# A Minibinder Against a Bacterial Transcriptional Regulator

The target was a bacterial transcriptional regulator: MPYKEKTIEKKYYAIGEVAAMFNVATSLIRFWETEFDIIKPKKNRKGNRQFTIDDIENVKLIYHLVKERGFTLQGAKEMLKNDSSAVKDKMDMIDSLSRVREFLQELRQQIQ

Starting binder: SAKELAELYKRDLEESAKFLKSANETIAMGKELLASGKLSEETAARVKAEIEDINKDKVLLGEIDKVTRKKLAKAEEEIRNQ

The two are predicted to dock like this:
């Protein structure tokens, strides 16, 4: 399930909230934290991870590469190491095109 | 390895080609709807704006792909020199 566009109002998100955004287990988010240098959420005094908006965007990048584009873990690491800005831009345009296609398809049905 | 990087960049360029095909199909659908004469003024303006945004993304993708092709060429050169 892709990341859904939402109004972001919080400074920090718990790991359970992040996992829910992507419809994945919290264990997968913890695994990605160990594997990808771009995810380094700080922990609060209780030891709970605090994800920033930037951390969530980085999780989204990993999710896109691994789950949506089918990259191996190593391939995703290499893409993000060398081209993280380009990966994000490409992810954003793919998501945008999908939304526009959906809108136009529904519109076409309405005016038939 | 250079071989693994080359395969990664080739795959990336193939996905760009798929995006471009889908983008062109989407633009064509939007133009067909505009030409129908059945859209409200507000809806037609939104369709035009979406087409414009897709065209901007195609330009950005072209710039991204230029860089990817350079990296692919470098990886292929490294393979040749092994």
């Amino acid at each position: 399930m892709p990341y859904k566009e939402k109004t972001i109002e919080k400074k920090y998100y718990a790991i359970g909230e992040v996992a829910a955004m992507f419809n994945v287990a919290t264990s997968l988010i913890r695994f990605w934290e160990t594997e990808f240098d771009i995810i380094k959420p700080k922990k609060n005094r209780k030891g709970n991870r605090q994800f920033t908006i930037d951390d969530i965007e980085n999780v989204k990048l990993i999710y896109h590469l691994v789950k949506e584009r089918g990259f191996t873990l190593q391939g995703a690491k290499e893409m993000l190491k060398n081209d993280s800005s380009a990966v994000k831009d490409k992810m954003d345009m793919i998501d945008s095109l999908s939304r526009v296609r959906e809108f136009l398809q529904e519109l076409r049905q309405q005016i038939q | 390895s250079a071989k693994e990087l080359a395969e990664l960049y080739k795959r990336d360029l193939e996905e760009s080609a798929k995006f471009l095909k889908s983008a062109n199909e989407t633009i064509a659908m939007g133009k067909e709807l505009l030409a129908s004469g059945k859209l409200s003024e507000e809806t037609a303006a939104r369709v035009k704006a979406e087409i414009e945004d897709i065209n901007k993304d195609k330009v950005l993708l072209g710039e991204i792909d230029k860089v990817t092709r350079k990296k692919l060429a470098k990886a292929e050169e490294e393979i040749r020199n092994q």

All structures and effects on binding described here were computational predictions, not measurements.

## The region around target R69, M79 and K90

Following D12Y, E15P and F19Y, the binder was predicted to bind about as tightly as the starting design, which remained the parent. Y12 gave up aspartate's salt bridges with target R69 and K90 for packing against M79, V87 and K90 and hydrogen bonds to the target backbone. P15 touched target R69 without glutamate's charge pairing, while Y19 kept the partners of F19. Gains and losses may have cancelled.

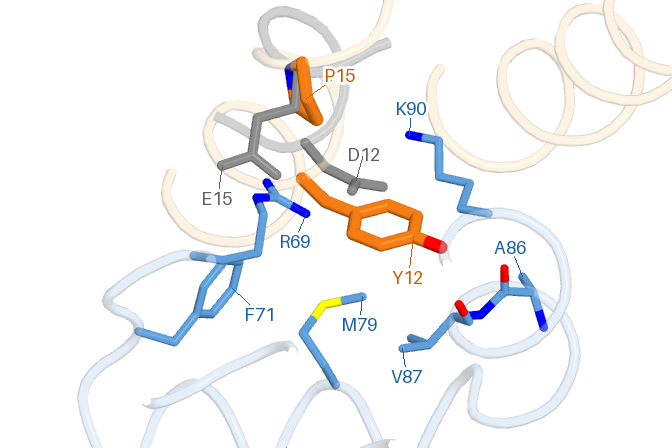
D12Y and E15P near target R69, M79, V87 and K90, with old side chains gray, new ones orange and target residues blue. Only one of the repeated predictions is pictured each time, with dashes for its possible hydrogen bonds; the discussion ignores those that don't recur across predictions.

Modeling suggested that, upon L8S, the binder retained its affinity, so the parent stood. Leucine in this first-helix position had rested against target F71, G75 and M79, whereas serine reached only F71. Binder Y9 picked up M79, perhaps compensating.

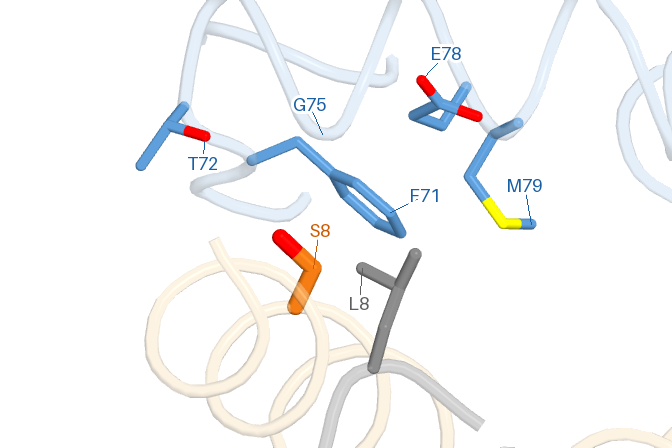
L8S beside target F71, G75 and M79.

The D12I mutant's affinity was estimated to be higher, and it became the parent. Isoleucine lost the salt bridges with target R69 and K90 but settled against M79, while binder E15 gained contact with target F71. Reaching the nonpolar methionine may have been worth more than the short aspartate's charge pairing.

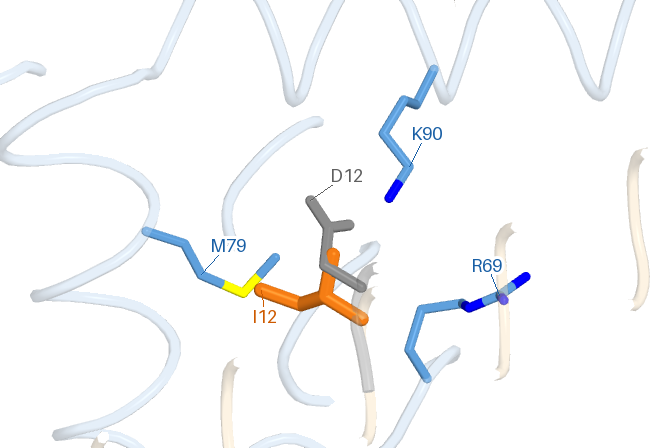
D12I among target R69, M79 and K90.

Together, R11S, I12E and F19I appeared beneficial to predicted binding, and all were carried into the new parent. E12 restored the salt bridges with target R69 and K90 while keeping M79, plausibly because glutamate is one methylene longer than aspartate. S11 lost arginine's contact with target F71 but hydrogen-bonded to R69. I19 stayed against target M93 and I94, exchanging L97 for K90. No substitution could be credited individually.

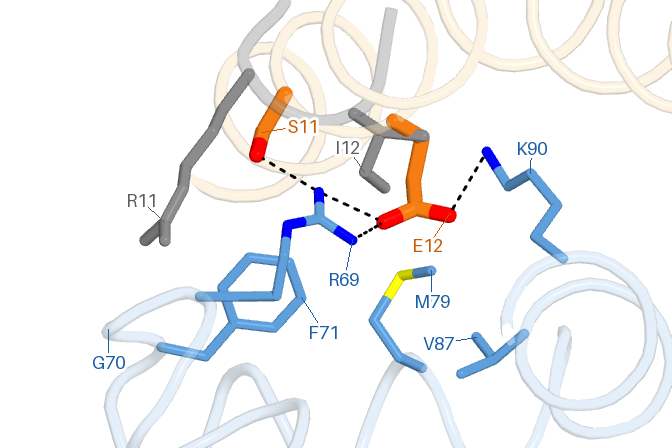
I12E and R11S with target R69, F71, M79 and K90.

E12Q, S22Q and L61W seemed to hurt modeled binding severely and were not kept. Neutral Q12 lost the salt bridges and only grazed target M79 and K90. Q22 stayed marginal, and W61 met target K90 and M93 as leucine had. Binder S16 and I19 also lost hold of K90, and I19 of M93. The missing charge, the bulky tryptophan or both may have unsettled this cluster.

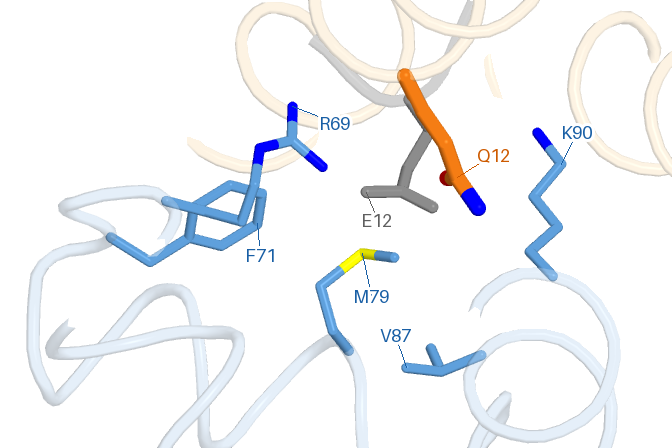
E12Q near target R69, M79 and K90.

## Along the binder's paired helices

With E7A, M29L and R69K, the binder was expected to bind much like the parent, which was retained. Binder positions 7 and 69 made no lasting target contact before or after. L29 lay against target L104, Q105 and R108 just as methionine had, suggesting that either nonpolar chain served.

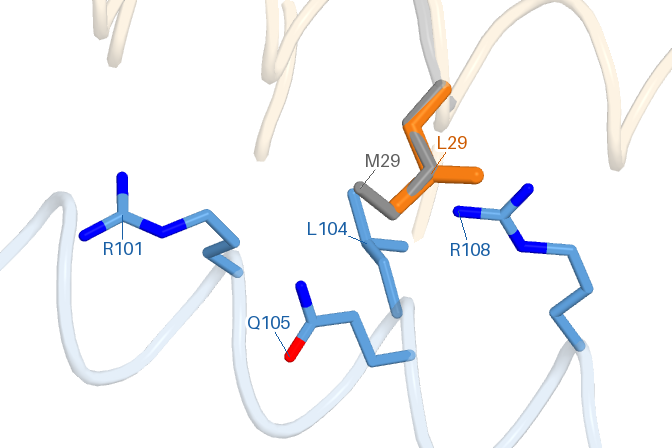
M29L beside target L104, Q105 and R108.

Following E12W, the binder was predicted to bind less tightly, and glutamate was kept. Tryptophan spread across target H64, L65, M79, V87 and K90 but could not form glutamate's salt bridges, and binder L8 lost target M79. Although binder E15 gained a salt bridge with K90, the broader contact apparently did not repay those losses.

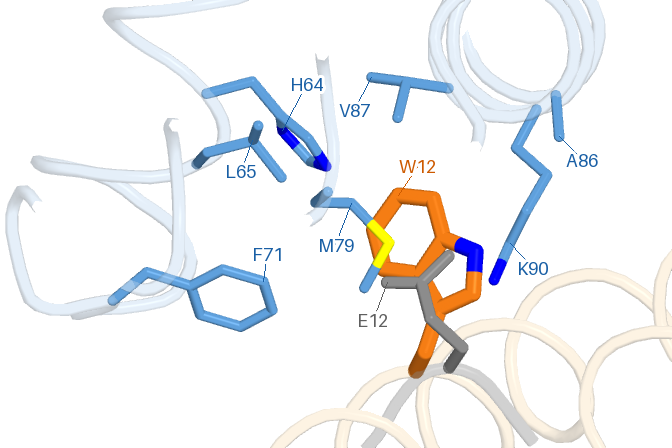
E12W among target H64, L65, M79, V87 and K90.

Modeling suggested that I54G left affinity about the same, and the parent stayed. Isoleucine had reached from the second helix to target L97, whereas glycine made no stable contact. Binder A23 and T26 also covered L97, which may have made I54 dispensable.

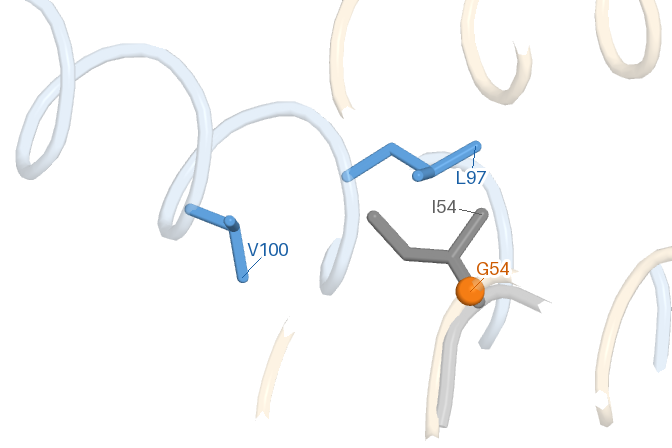
I54G opposite target L97 and V100.

The affinity of the E7A, T26I and K48R mutant was estimated to be close to the parent's, and it was not adopted. Binder positions 7 and 48 stayed off the interface. I26 kept target L97 and V100 but replaced threonine's hydrogen bond to R101 with packing. Binder S22 took up hydrogen bonding to R101, a possible compensation, while binder E32 lost its salt bridge with target R108.

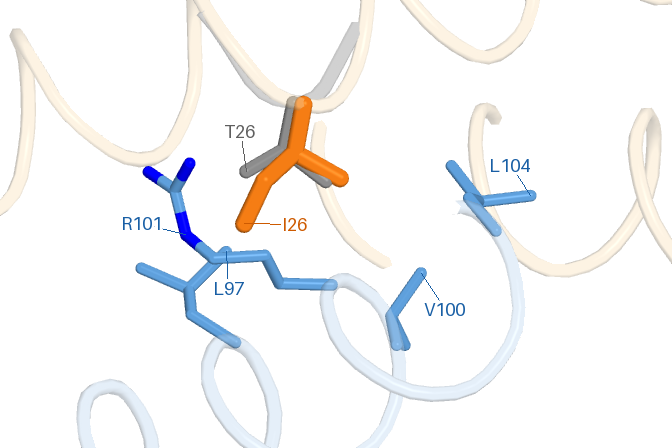
T26I with target L97, V100 and R101.

The combination of S11I, K38M and T43Y appeared detrimental to computed binding and was dropped. I11 traded serine's hydrogen bonds with target R69 for contact with F71. In the binder's loop, M38 still touched target I111. Y43 kept target L107 and added F103, which binder V47 lost. Either the missing hydrogen bonds or the rearrangement at F103 could have been responsible.

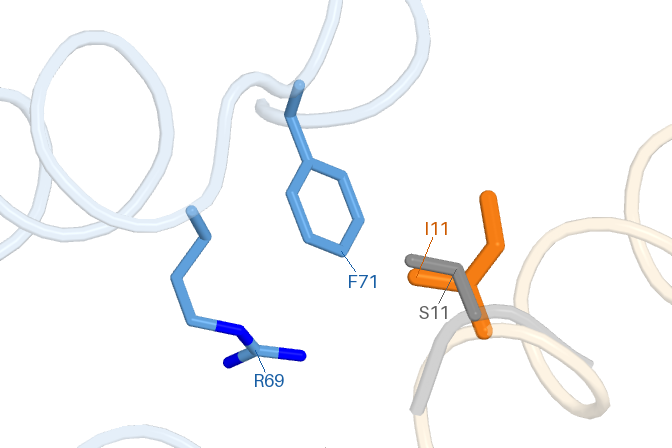
S11I beside target R69 and F71.

## The target helix from M93 to I111

T26V, L33A and R46F seemed not to matter for predicted binding, leaving the parent in place. V26 behaved like isoleucine, with binder S22 again hydrogen-bonding to target R101, and F46 kept arginine's contact with target F103. L33 had covered target L104, L107, R108 and I111, whereas alanine merely brushed L107. New contacts from the binder's loop, K38 to the I111 backbone and L39 to L107, may have cushioned that loss.

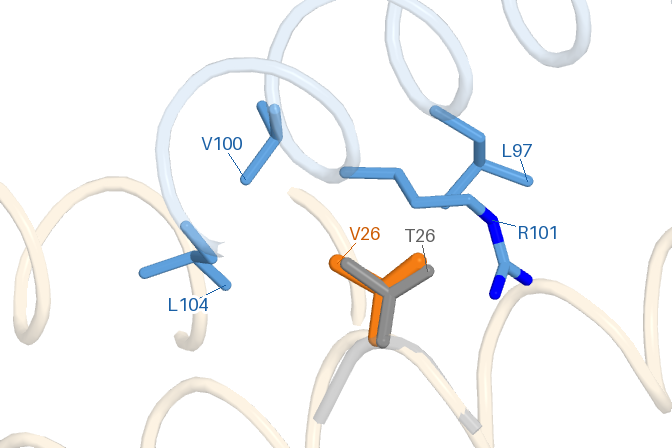
T26V near target L97, V100 and R101.

As for T26V, G30A and V47I, the mutant was modeled as binding like the parent and did not replace it. V26 again packed against target R101 without threonine's hydrogen bond. A30, like glycine, scarcely reached target L104, while I47 kept L104 but lost F103. This nonpolar stretch seemed to tolerate small changes in shape.

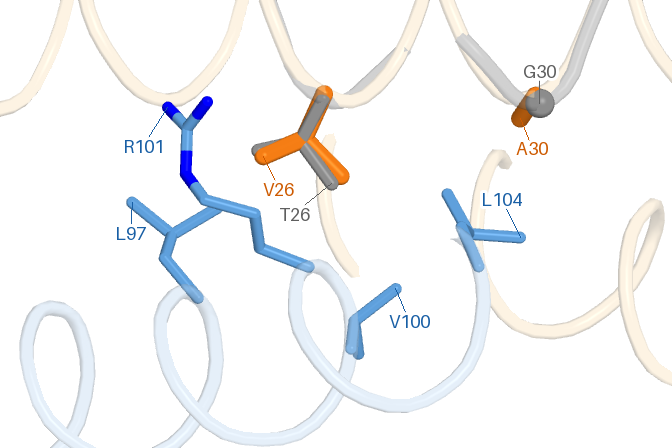
T26V and G30A with target L97, V100, R101 and L104.

Following S11R, T26I and D57Y, predicted binding was about as tight as before, and the parent was kept. R11 brought a like charge near target R69 but hydrogen-bonded to its backbone and touched F71, perhaps offsetting the repulsion. I26 repeated its earlier exchange at target R101, and Y57 added target S96 to aspartate's contact with M93.

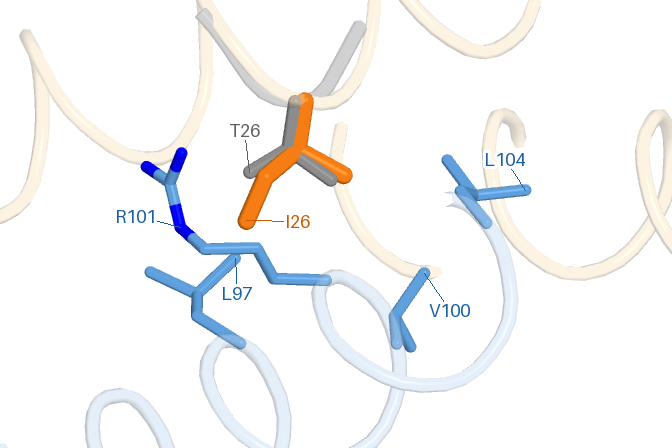
T26I against target L97, V100 and R101.

Modeling suggested that, upon I19E, R46N and I54W, the binder lost a great deal of affinity, and the mutant was discarded. I19 had nestled against target K90, M93 and I94, but glutamate held only I94. N46 let go of target F103, and W54 kept L97. Binder E25, T26 and E32 also lost polar links to target R101 and R108, although S22 gained one to R101. A carboxylate in largely nonpolar surroundings was a plausible cause, but I19E was not tested alone.

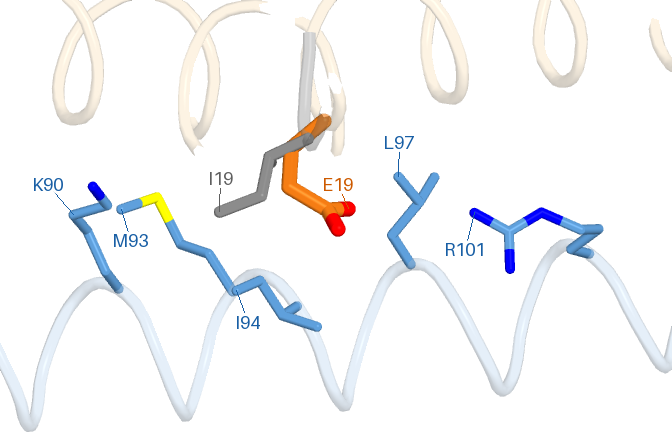
I19E among target K90, M93, I94 and L97.

## The target surface from H64 to K90

The E15Q mutant's affinity was estimated to be near that of the parent, which stood. Glutamine lost the salt bridge with target R69 but still lay against it and hydrogen-bonded to H64, R69 and K90. A neutral polar group evidently sufficed here.

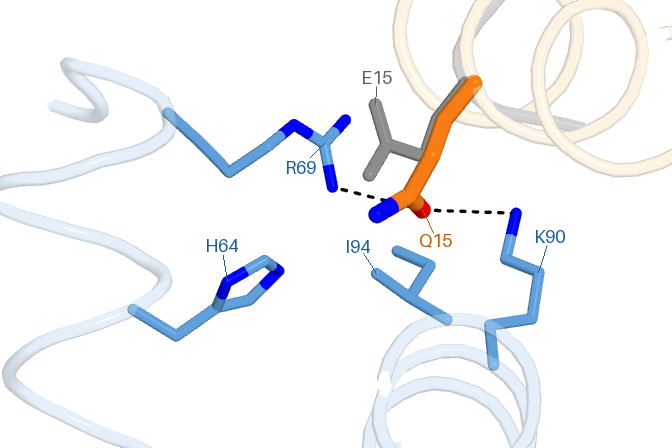
E15Q with target H64, R69 and K90.

L8F, K38E and I54V together appeared harmful to predicted binding and were not carried forward. F8 kept only M79 of leucine's target partners, losing F71 and G75, and binder I64 lost target A86. E38 and V54 preserved contact with target I111 and L97, respectively. Since serine had been tolerated at position 8, a poorly fitting ring seemed likelier than simple loss of contact, though the other substitutions may have contributed.

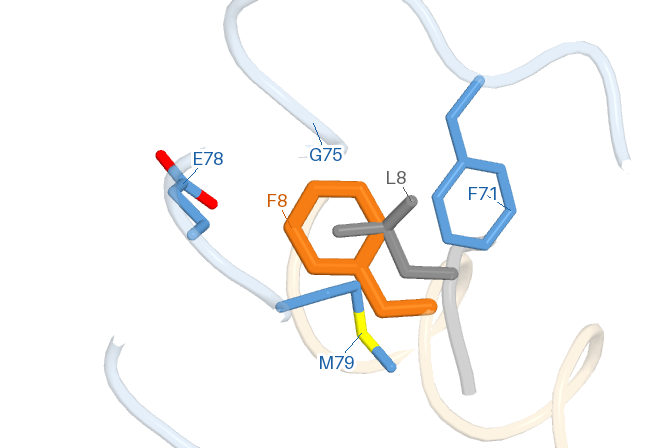
L8F beside target F71, G75 and M79.

S11V, I54W and I64Y seemed to weaken modeled binding, so the parent remained. V11 touched target F71 but lost serine's hydrogen bonds with R69. W54 extended from target L97 to M93 and S96, and Y64 kept A86 while adding a hydrogen bond to D89. As in the S11I mutant, binder V47 also lost target F103, so the cause could not be assigned to position 11 alone.

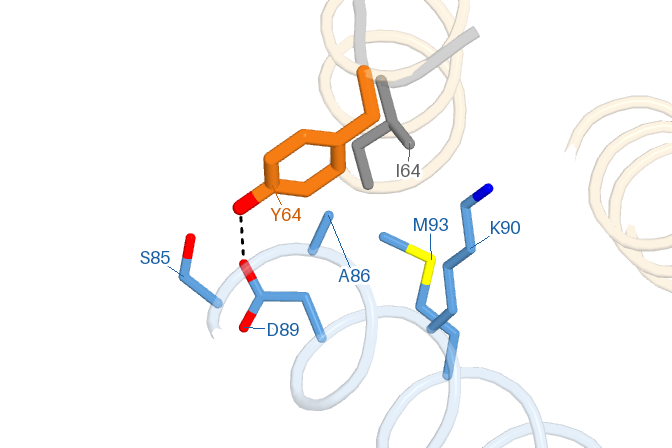
I64Y near target A86, D89 and K90.

## The whole interface

The best design carried R11S, D12E and F19I and ranked far above the start in predicted binding: SAKELAELYKSELEESAKILKSANETIAMGKELLASGKLSEETAARVKAEIEDINKDKVLLGEIDKVTRKKLAKAEEEIRNQ

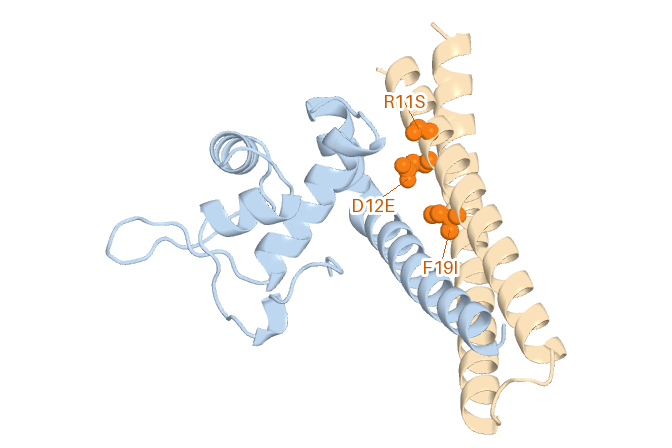
The final complex, with the target pale blue, the binder pale orange and side chains that differ from the start as orange spheres.

The predictions favored glutamate at binder position 12, pairing with target R69 and K90 while touching M79. Around it they favored a hydrophobic residue at 19 against target M93 and I94, and a residue at 11 able to hydrogen-bond to R69, although both preferences rested on combined substitutions. Binder positions 26, 29 and 33 continued the interface along the target helix and were more forgiving: 26 accepted threonine, valine or isoleucine, and 29 methionine or leucine. Binder position 15 did not need a charge, nor 54 a side chain.

The predictions argued against tryptophan at binder position 12 and, less certainly, against glutamine there, an acid at 19, branched nonpolar residues at 11, and large aromatics at 8, 54 or 61. Matching the target's mix of charged and nonpolar groups generally served better than adding bulk.